Interviewer: The target is an acyl-CoA thioesterase from Actinomycetota: MLYEHRIRIRYGECDMQRVVFNAHYLAYCDDAVDCWMRQTLGGDLHEVGFDCMVKRAEITWMRGATFGNDMVVRLGVTKFGVTSFEVLAEGFINGDEKSFEANLLYVSTVPGEAKATPVPAFVREKLGAYSR

The starting minibinder is: GPEANAAELAKMASQMAEAQAEKRKKLAESGEPFPVGIGINSPKYGKFSFDGEFKTYDEFKKALEKELKKLQ

Modelled complex:
Amino acid sequence: MLYEHRIRIRYGECDMQRVVFNAHYLAYCDDAVDCWMRQTLGGDLHEVGFDCMVKRAEITWMRGATFGNDMVVRLGVTKFGVTSFEVLAEGFINGDEKSFEANLLYVSTVPGEAKATPVPAFVREKLGAYSR
Amino acid sequence: GPEANAAELAKMASQMAEAQAEKRKKLAESGEPFPVGIGINSPKYGKFSFDGEFKTYDEFKKALEKELKKLQ
Repeated sequence: MLYEHRIRIRYGECDMQRVVFNAHYLAYCDDAVDCWMRQTLGGDLHEVGFDCMVKRAEITWMRGATFGNDMVVRLGVTKFGVTSFEVLAEGFINGDEKSFEANLLYVSTVPGEAKATPVPAFVREKLGAYSR
Repeated sequence: GPEANAAELAKMASQMAEAQAEKRKKLAESGEPFPVGIGINSPKYGKFSFDGEFKTYDEFKKALEKELKKLQ
């Protein structure tokens, strides 16, 4: 199944042609992933004994979103490694028009450090329920 | 034109870098190297890719600025 996150596009997020500034798409993804992990793991990451970082973010645009659109971000895990996992987030406007894709590579880390550590079993099980 | 597209692409990359700035600055304070990967695929403005591992935030910013200058 996929996780869904709804965003209302605000006037201040758009340029003079009412097109969303590109930097906001990453923020949409970060917000969606934050909500997803918090809900799915049962709290803030530190409190549940998990930490991670974005090793790489790659965004591909198909269609610019504009003021007045509703944005729905649908996301799920595409792959688990030993210390990493990949998330594909897709942004849709007007119900079904794909606006962007974000491929996010996360590394499971020792809390407060950049040191890679195996993805905890409970994280793999719970986040893996949202798969592509 | 090509110069305007390159400038916009550089702006996009800088904005993506700044979106993760707080976390990267915290990692840099720990003294541990941290990875950075930024990919942009825009039909309108082109493509950009930046990948590296850095010990300090200044090292990261200098490397990114150097790569962005190649667009111009």

Designer: Every structure and binding outcome here is predicted rather than measured.

Interviewer: The first variant changes the binder's glutamine 15 to isoleucine and glycine 37 to tyrosine. Helical Gln15 touches target Ala23, while Gly37, in the first strand, pairs backbones with target Lys55 and Ala57. Is binding tightened or loosened?

Designer: Greatly loosened, by prediction. Both positions keep their contacts, and Tyr37 leans on target Arg56, which loses its hydrogen bond to binder Ser49. The ring may crowd the paired strands.

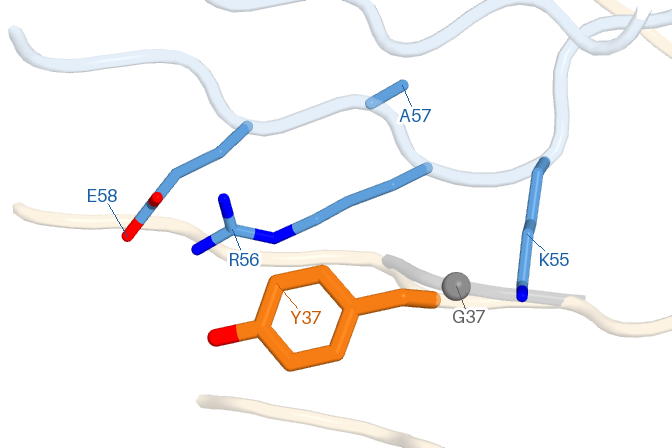
Glycine 37 to tyrosine beside target Lys55 through Glu58, with the old residue gray, the new orange and the target blue. Each close-up shows one of several predicted models, with close polar atoms joined by dashes; a bond that most other predictions lack is treated as absent in the text.

Interviewer: Next come methionine 12 to tyrosine and tyrosine 45 to serine. Helical Met12 rests against target Asn22 and Trp61; Tyr45, in the binder's second strand, has no lasting contact. Does this qualify as an improvement?

Designer: It doesn't; predicted binding is about flat. Tyr12 keeps methionine's partners and adds target Ala23, suggesting room for a ring. The starting sequence remains the working design, on which each variant is built until one beats it.

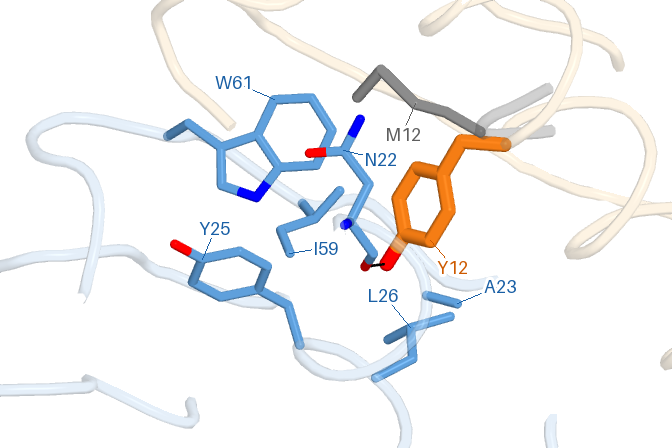
Methionine 12 to tyrosine near target Asn22, Ala23 and Trp61.

Interviewer: Take alanine 19 to tryptophan and glycine 39 to tyrosine. Helical Ala19 touches target Leu26, and first-strand Gly39 pairs backbones with target Ala57 and Ile59. Does this raise, lower or preserve binding?

Designer: It lowers predicted binding sharply. Trp19 reaches more of the target, and Tyr39 lies against target Arg56 and Glu58, but binder Asn41 and Ser49 lose side-chain hydrogen bonds. Added bulk apparently cannot replace that polar network.

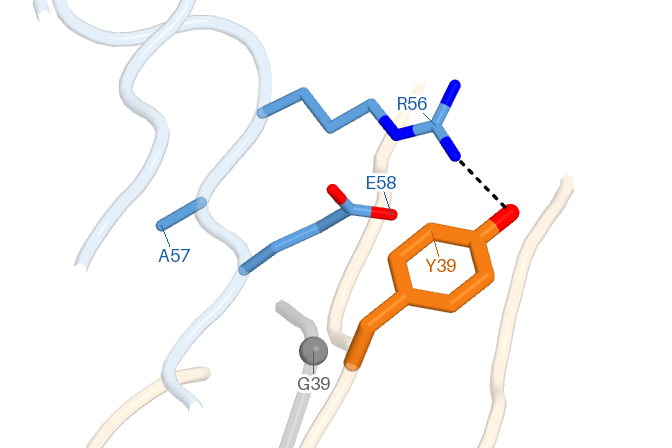
Glycine 39 to tyrosine beside target Arg56, Ala57 and Glu58.

Interviewer: What about glutamine 20 to aspartate and aspartate 51 to tyrosine? Helical Gln20 hydrogen-bonds to target Asp30; second-strand Asp51 forms a salt bridge with target Arg56. Tighter or looser?

Designer: Much looser in the model, and the binder shifts. Asp20 meets target Met53 and Val54, while Tyr51 touches target Arg56 and bonds to target Glu58. Losing the salt bridge and putting an acid near target Asp30 could both hurt.

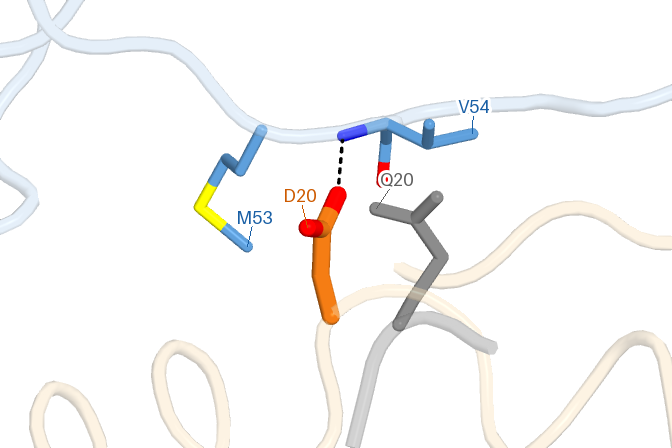
Glutamine 20 to aspartate near target Met53 and Val54, with the old binder overlaid on the new pose.

Interviewer: My budget covers only improvements. Does glutamine 20 to tyrosine with glycine 37 to alanine qualify, given the old residues' bonds to target Asp30 and the target strand?

Designer: No, computed binding falls steeply. Tyr20 bonds to the backbone of target Val54 and Lys55, while Ala37 touches target Arg56 but loses its backbone pairing. Even a methyl may be too much there, though the tyrosine could share the blame.

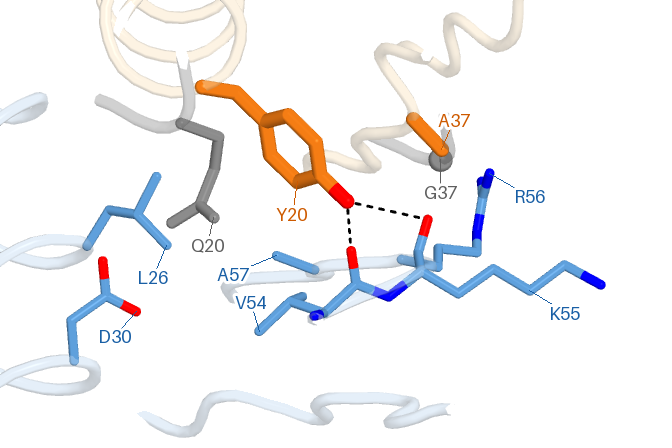
Glutamine 20 to tyrosine and glycine 37 to alanine near target Asp30 and Val54 through Ala57.

Interviewer: Consider proline 33 to threonine and isoleucine 38 to valine. Pro33, in a binder loop, only grazes target Ala114, and first-strand Ile38 just brushes target Arg56 and Ala57. Does binding rise, fall or hold?

Designer: It is predicted to fall a long way, and the binder has no reliable placement. Such faint contacts don't explain that. These residues may help hold the binder's own shape, with proline stiffening the loop and isoleucine filling space beside the strand.

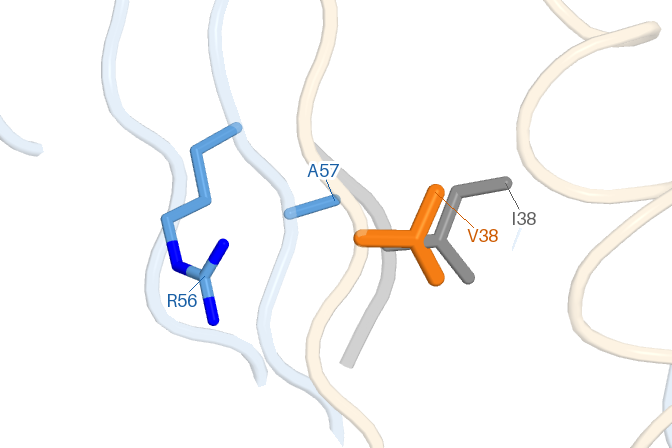
Isoleucine 38 to valine beside target Arg56 and Ala57.

Interviewer: Now glycine 37 to glutamine and serine 49 to tyrosine. Gly37 pairs with the target strand, and second-strand Ser49 hydrogen-bonds to target Arg56. Does the grip tighten or loosen?

Designer: It loosens greatly, by the look of the prediction. No trustworthy complex emerges, so there are no new contacts to read. Both positions lie near target Arg56, and larger side chains may leave it too little room.

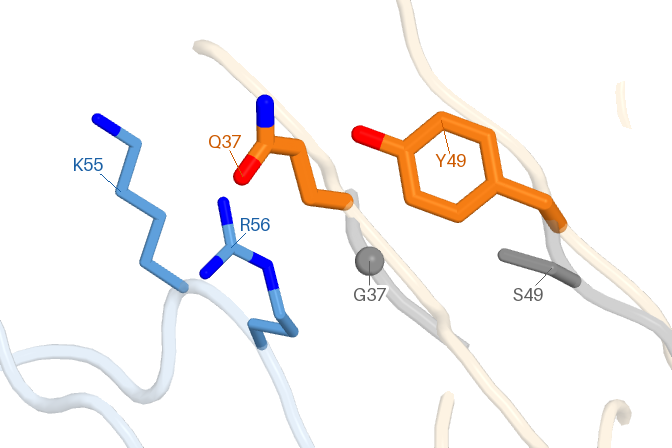
Glycine 37 to glutamine and serine 49 to tyrosine near target Lys55 and Arg56.

Interviewer: Would leucine 27 to arginine with glycine 37 to leucine earn a place in my budget? Helical Leu27 sits against target Met53, Glu113 and Ala114, and Gly37 bonds to the backbone of target Lys55 and Ala57.

Designer: It wouldn't; expected binding drops heavily, and the model cannot settle where the binder sits. Arginine might seem a natural partner for target Glu113, but any attraction is apparently outweighed, perhaps by lost nonpolar packing or crowding at position 37.

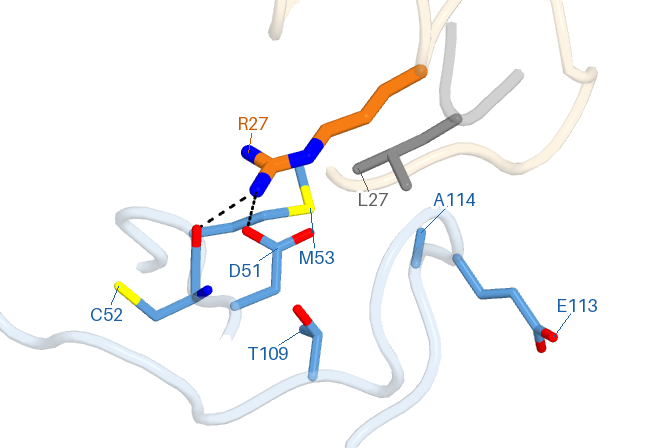
Leucine 27 to arginine near target Met53, Glu113 and Ala114.

Interviewer: Suppose we change proline 33 to tyrosine and glycine 37 to tryptophan. The proline skims target Ala114, and the glycine lies along target Lys55 and Ala57. Is binding raised, lowered or preserved?

Designer: Lowered severely in the prediction, with no dependable binding position. Tryptophan is the largest side chain, and it plausibly keeps the strands apart, though its effect cannot be separated from losing the proline.

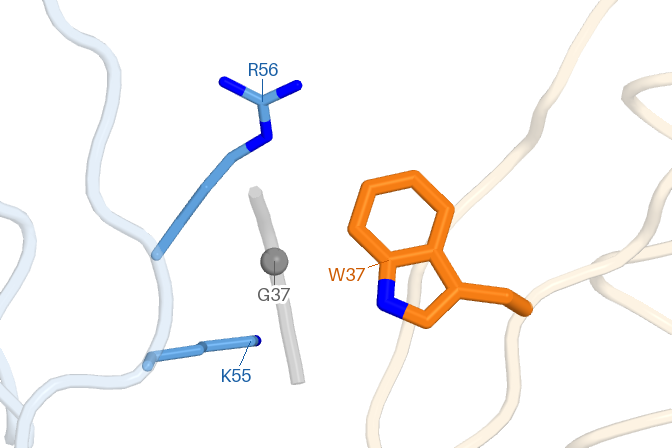
Glycine 37 to tryptophan beside target Lys55 and Arg56, with the variant overlaid on the earlier design's pose.

Interviewer: How about leucine 27 to valine and phenylalanine 34 to glutamate? Leu27 contacts target Met53, Glu113 and Ala114, while first-strand Phe34 has no consistent target partner. Is binding tighter or looser?

Designer: Far looser, as computed, and the arrangement of the complex is uncertain. Valine is shorter than leucine and less suited to a helix, and trading an aromatic ring for a charge could disturb the binder's fold. Either explanation is an inference.

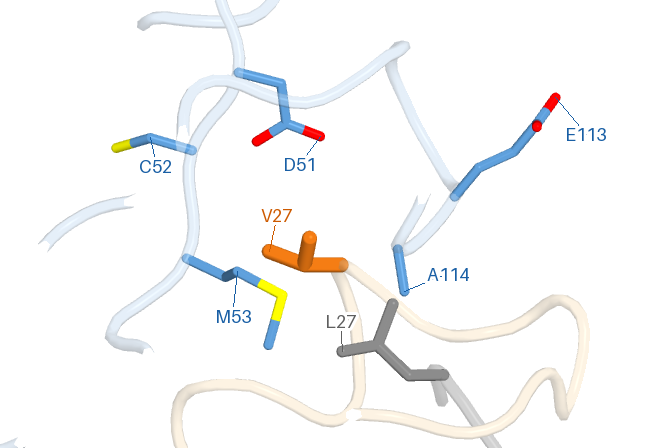
Leucine 27 to valine near target Met53, Glu113 and Ala114, with the variant overlaid on the earlier design's pose.

Interviewer: Here are two first-strand substitutions, valine 36 to glutamate and asparagine 41 to tyrosine. Val36 hardly reaches target Lys55. Asn41 hydrogen-bonds to target Glu58 and Thr60 and pairs backbones with target Ile59 and Trp61. Is this one worth funding?

Designer: No, modelled binding goes far down, without a credible placement. Tyrosine probably cannot reproduce the compact amide's hydrogen bonds, and a charge at position 36 may unsettle the strand.

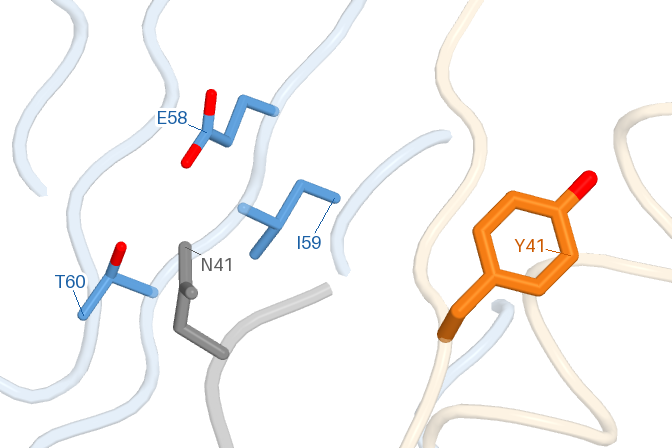
Asparagine 41 to tyrosine beside target Glu58, Ile59 and Thr60, with the variant overlaid on the earlier design's pose.

Interviewer: Take alanine 19 to valine and serine 49 to glutamine. Ala19 touches target Leu26, and Ser49 bonds to target Arg56. Tell me whether that raises, lowers or preserves binding.

Designer: It roughly preserves predicted binding. Val19 still meets target Leu26, and Gln49 bonds to both target Arg56 and Glu58. Modest growth that keeps each position's chemistry seems tolerated, but the added bond brings no clear gain, so the starting sequence stays as the working design.

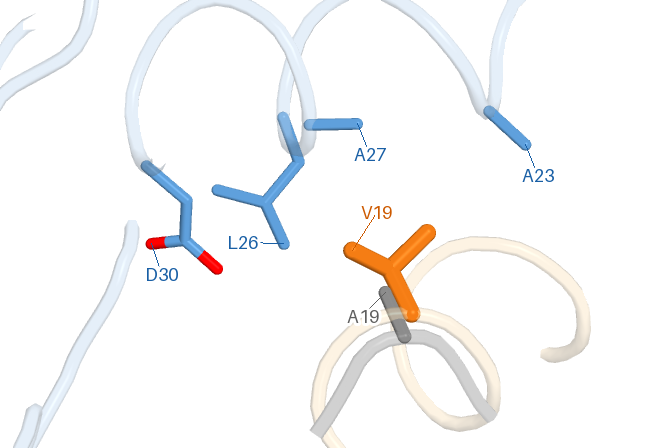
Alanine 19 to valine near target Ala23, Leu26, Ala27 and Asp30.

Interviewer: Next are methionine 12 to aspartate and glutamine 20 to phenylalanine. Met12 lies against target Asn22 and Trp61, and Gln20 bonds to target Asp30. Tightened or loosened?

Designer: Loosened, according to the model. Asp12 hydrogen-bonds to target Asn22 but gives up target Trp61. Phe20 touches target Ala57, and the bond to target Asp30 is gone. A short acid is probably a poor cover for tryptophan's ring, although either substitution could account for the decline.

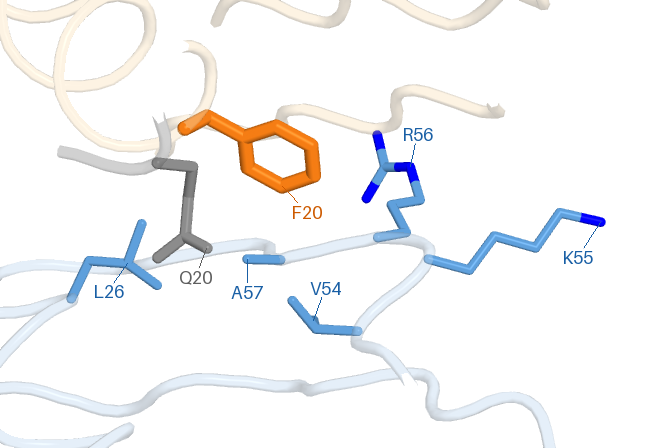
Glutamine 20 to phenylalanine near target Leu26 and Val54 through Ala57, with the old binder overlaid on the new pose.

Interviewer: What of glutamine 20 to leucine with lysine 23 to arginine? Gln20 bonds to target Asp30, while helical Lys23 bonds to the backbone of target Cys52 and rests on target Met53. Does it qualify for my budget?

Designer: It qualifies; predicted binding goes up. Leu20 nestles among target Leu26, Val54, Arg56 and Ala57, and Arg23 takes over target Asp30 with a salt bridge. Binder Arg24 also engages target Met53 and Val54, and binder Ile40 meets target Trp61. The substitutions appear to divide the work, with leucine covering a largely nonpolar patch and arginine satisfying the acid, though neither is tested alone. Both enter the working design.

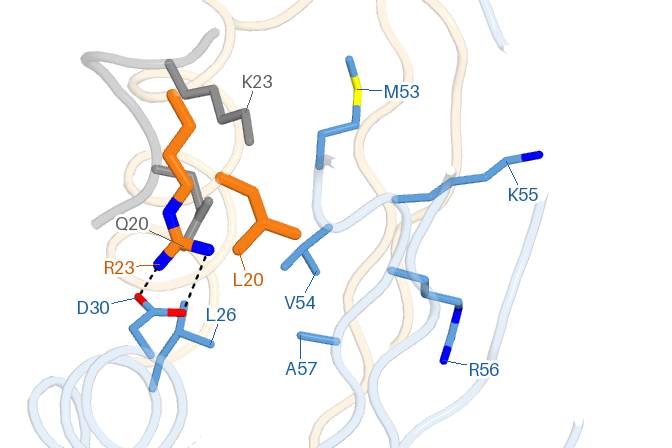
Glutamine 20 to leucine and lysine 23 to arginine near target Leu26, Asp30 and Met53 through Ala57.

Interviewer: On that design, consider arginine 24 to valine and isoleucine 38 to arginine. Helical Arg24 leans on target Met53 and bonds to the backbone of target Val54; the backbone of Ile38 now bonds to target Arg56. Does binding go up, go down or stay level?

Designer: It goes down steeply in the prediction, leaving the binder's position unresolved. Valine's side chain cannot make the hydrogen bond, and arginine at 38 may put a charge where nonpolar packing is needed.

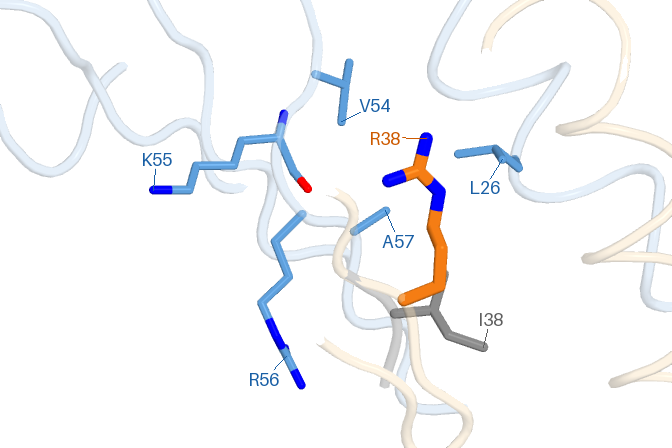
Isoleucine 38 to arginine near target Leu26 and Val54 through Ala57, with the variant overlaid on the earlier design's pose.

Interviewer: And arginine 24 to valine with glycine 39 to isoleucine? Arg24 holds target Met53 and Val54, and Gly39 pairs with target Ala57 and Ile59. Is that tighter or looser?

Designer: Much looser, as modelled. Val24 makes no lasting contact. Ile39 keeps the backbone pairing but presses on target Arg56 and Glu58, which lose hydrogen bonds to binder Ile38 and Asn41. As with tyrosine at 39, a side chain seems to disturb its polar neighbors, and the lost bond at 24 may add to the cost.

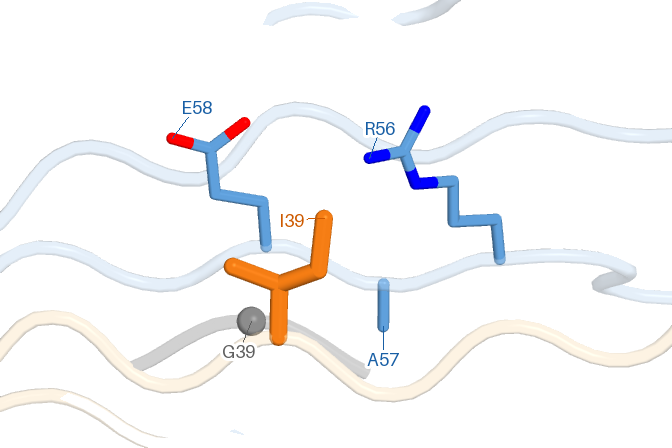
Glycine 39 to isoleucine beside target Arg56, Ala57 and Glu58.

Interviewer: Should I spend on glutamine 15 to isoleucine with arginine 23 to tyrosine? Gln15 touches target Ala23, and binder Arg23 makes the salt bridge to target Asp30.

Designer: No, computed binding is far weaker. Ile15 still touches target Ala23, while Tyr23 lies on target Val54 and the salt bridge disappears. That loss is a plausible cause, but both variants containing Ile15 fare badly, so it may contribute too.

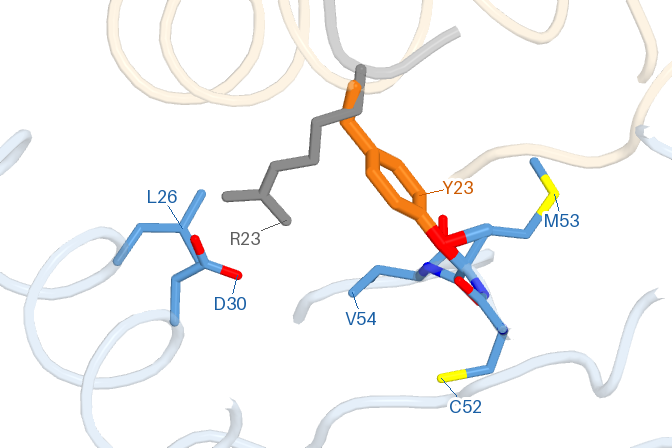
Arginine 23 to tyrosine near target Leu26, Asp30 and Val54.

Interviewer: Now alanine 19 to glutamine and arginine 24 to glutamine. In the working design Ala19 only brushes target Leu26, and Arg24 contacts target Met53 and the backbone of target Val54. Does this raise, lower or preserve binding?

Designer: It raises predicted binding. Gln19 lies against target Leu26 and hydrogen-bonds to the backbone of target Ala23. Gln24 lets go of target Met53 but keeps the bond to target Val54, and binder Arg23 adds contact with target Leu26. Glutamine seems to offer enough reach and a polar tip suited to exposed backbone. The credit can't be divided, and both substitutions are kept.

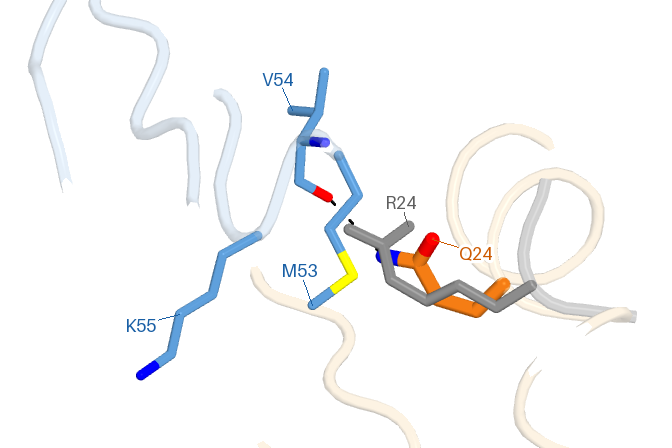
Arginine 24 to glutamine beside target Met53, Val54 and Lys55.

Interviewer: Which design comes out best overall?

Designer: The one carrying alanine 19 to glutamine, glutamine 20 to leucine, lysine 23 to arginine and arginine 24 to glutamine. It is predicted to bind better than the start, with a confidently modelled interface. Its sequence is: GPEANAAELAKMASQMAEQLAERQKKLAESGEPFPVGIGINSPKYGKFSFDGEFKTYDEFKKALEKELKKLQ

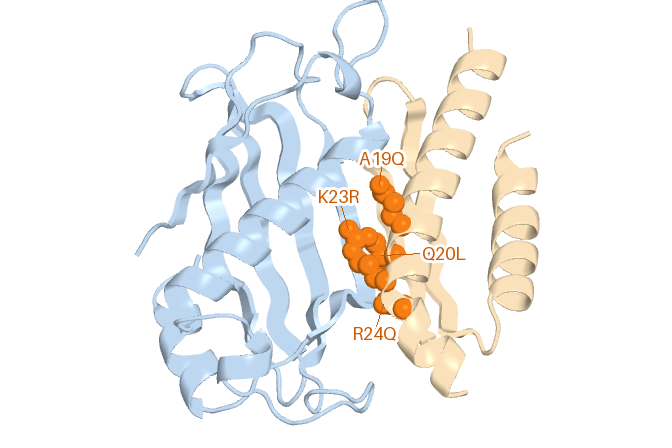
The whole final complex, with the target pale blue, the binder pale orange and the side chains that differ from the start as orange spheres.

Interviewer: So what does this target want from a binder?

Designer: The predictions favor a strand paired with the target's backbone from Lys55 to Trp61, with glycine at binder positions 37 and 39 and asparagine at 41 to bond with target Glu58 and Thr60. Beside it, target Arg56 is well served by aspartate at binder position 51 and serine or glutamine at 49.

Along the binder's helix, they favor methionine or tyrosine at 12 against target Trp61, Met16 against target Ala57 and Ile59, and leucine at 20 between target Leu26 and Ala57. Arginine at 23 answers target Asp30, glutamines at 19 and 24 reach the target's backbone, and Leu27 rests on target Ala114.

They disfavor variants that add side chains at either glycine, put rings or an acid at 20, or remove the salt bridges. Variants altering binder Pro33, Phe34, Val36 or Ile38 also fare badly, although those residues have little contact with the target. Because every substitution comes paired with another, each of these single-position preferences remains an inference.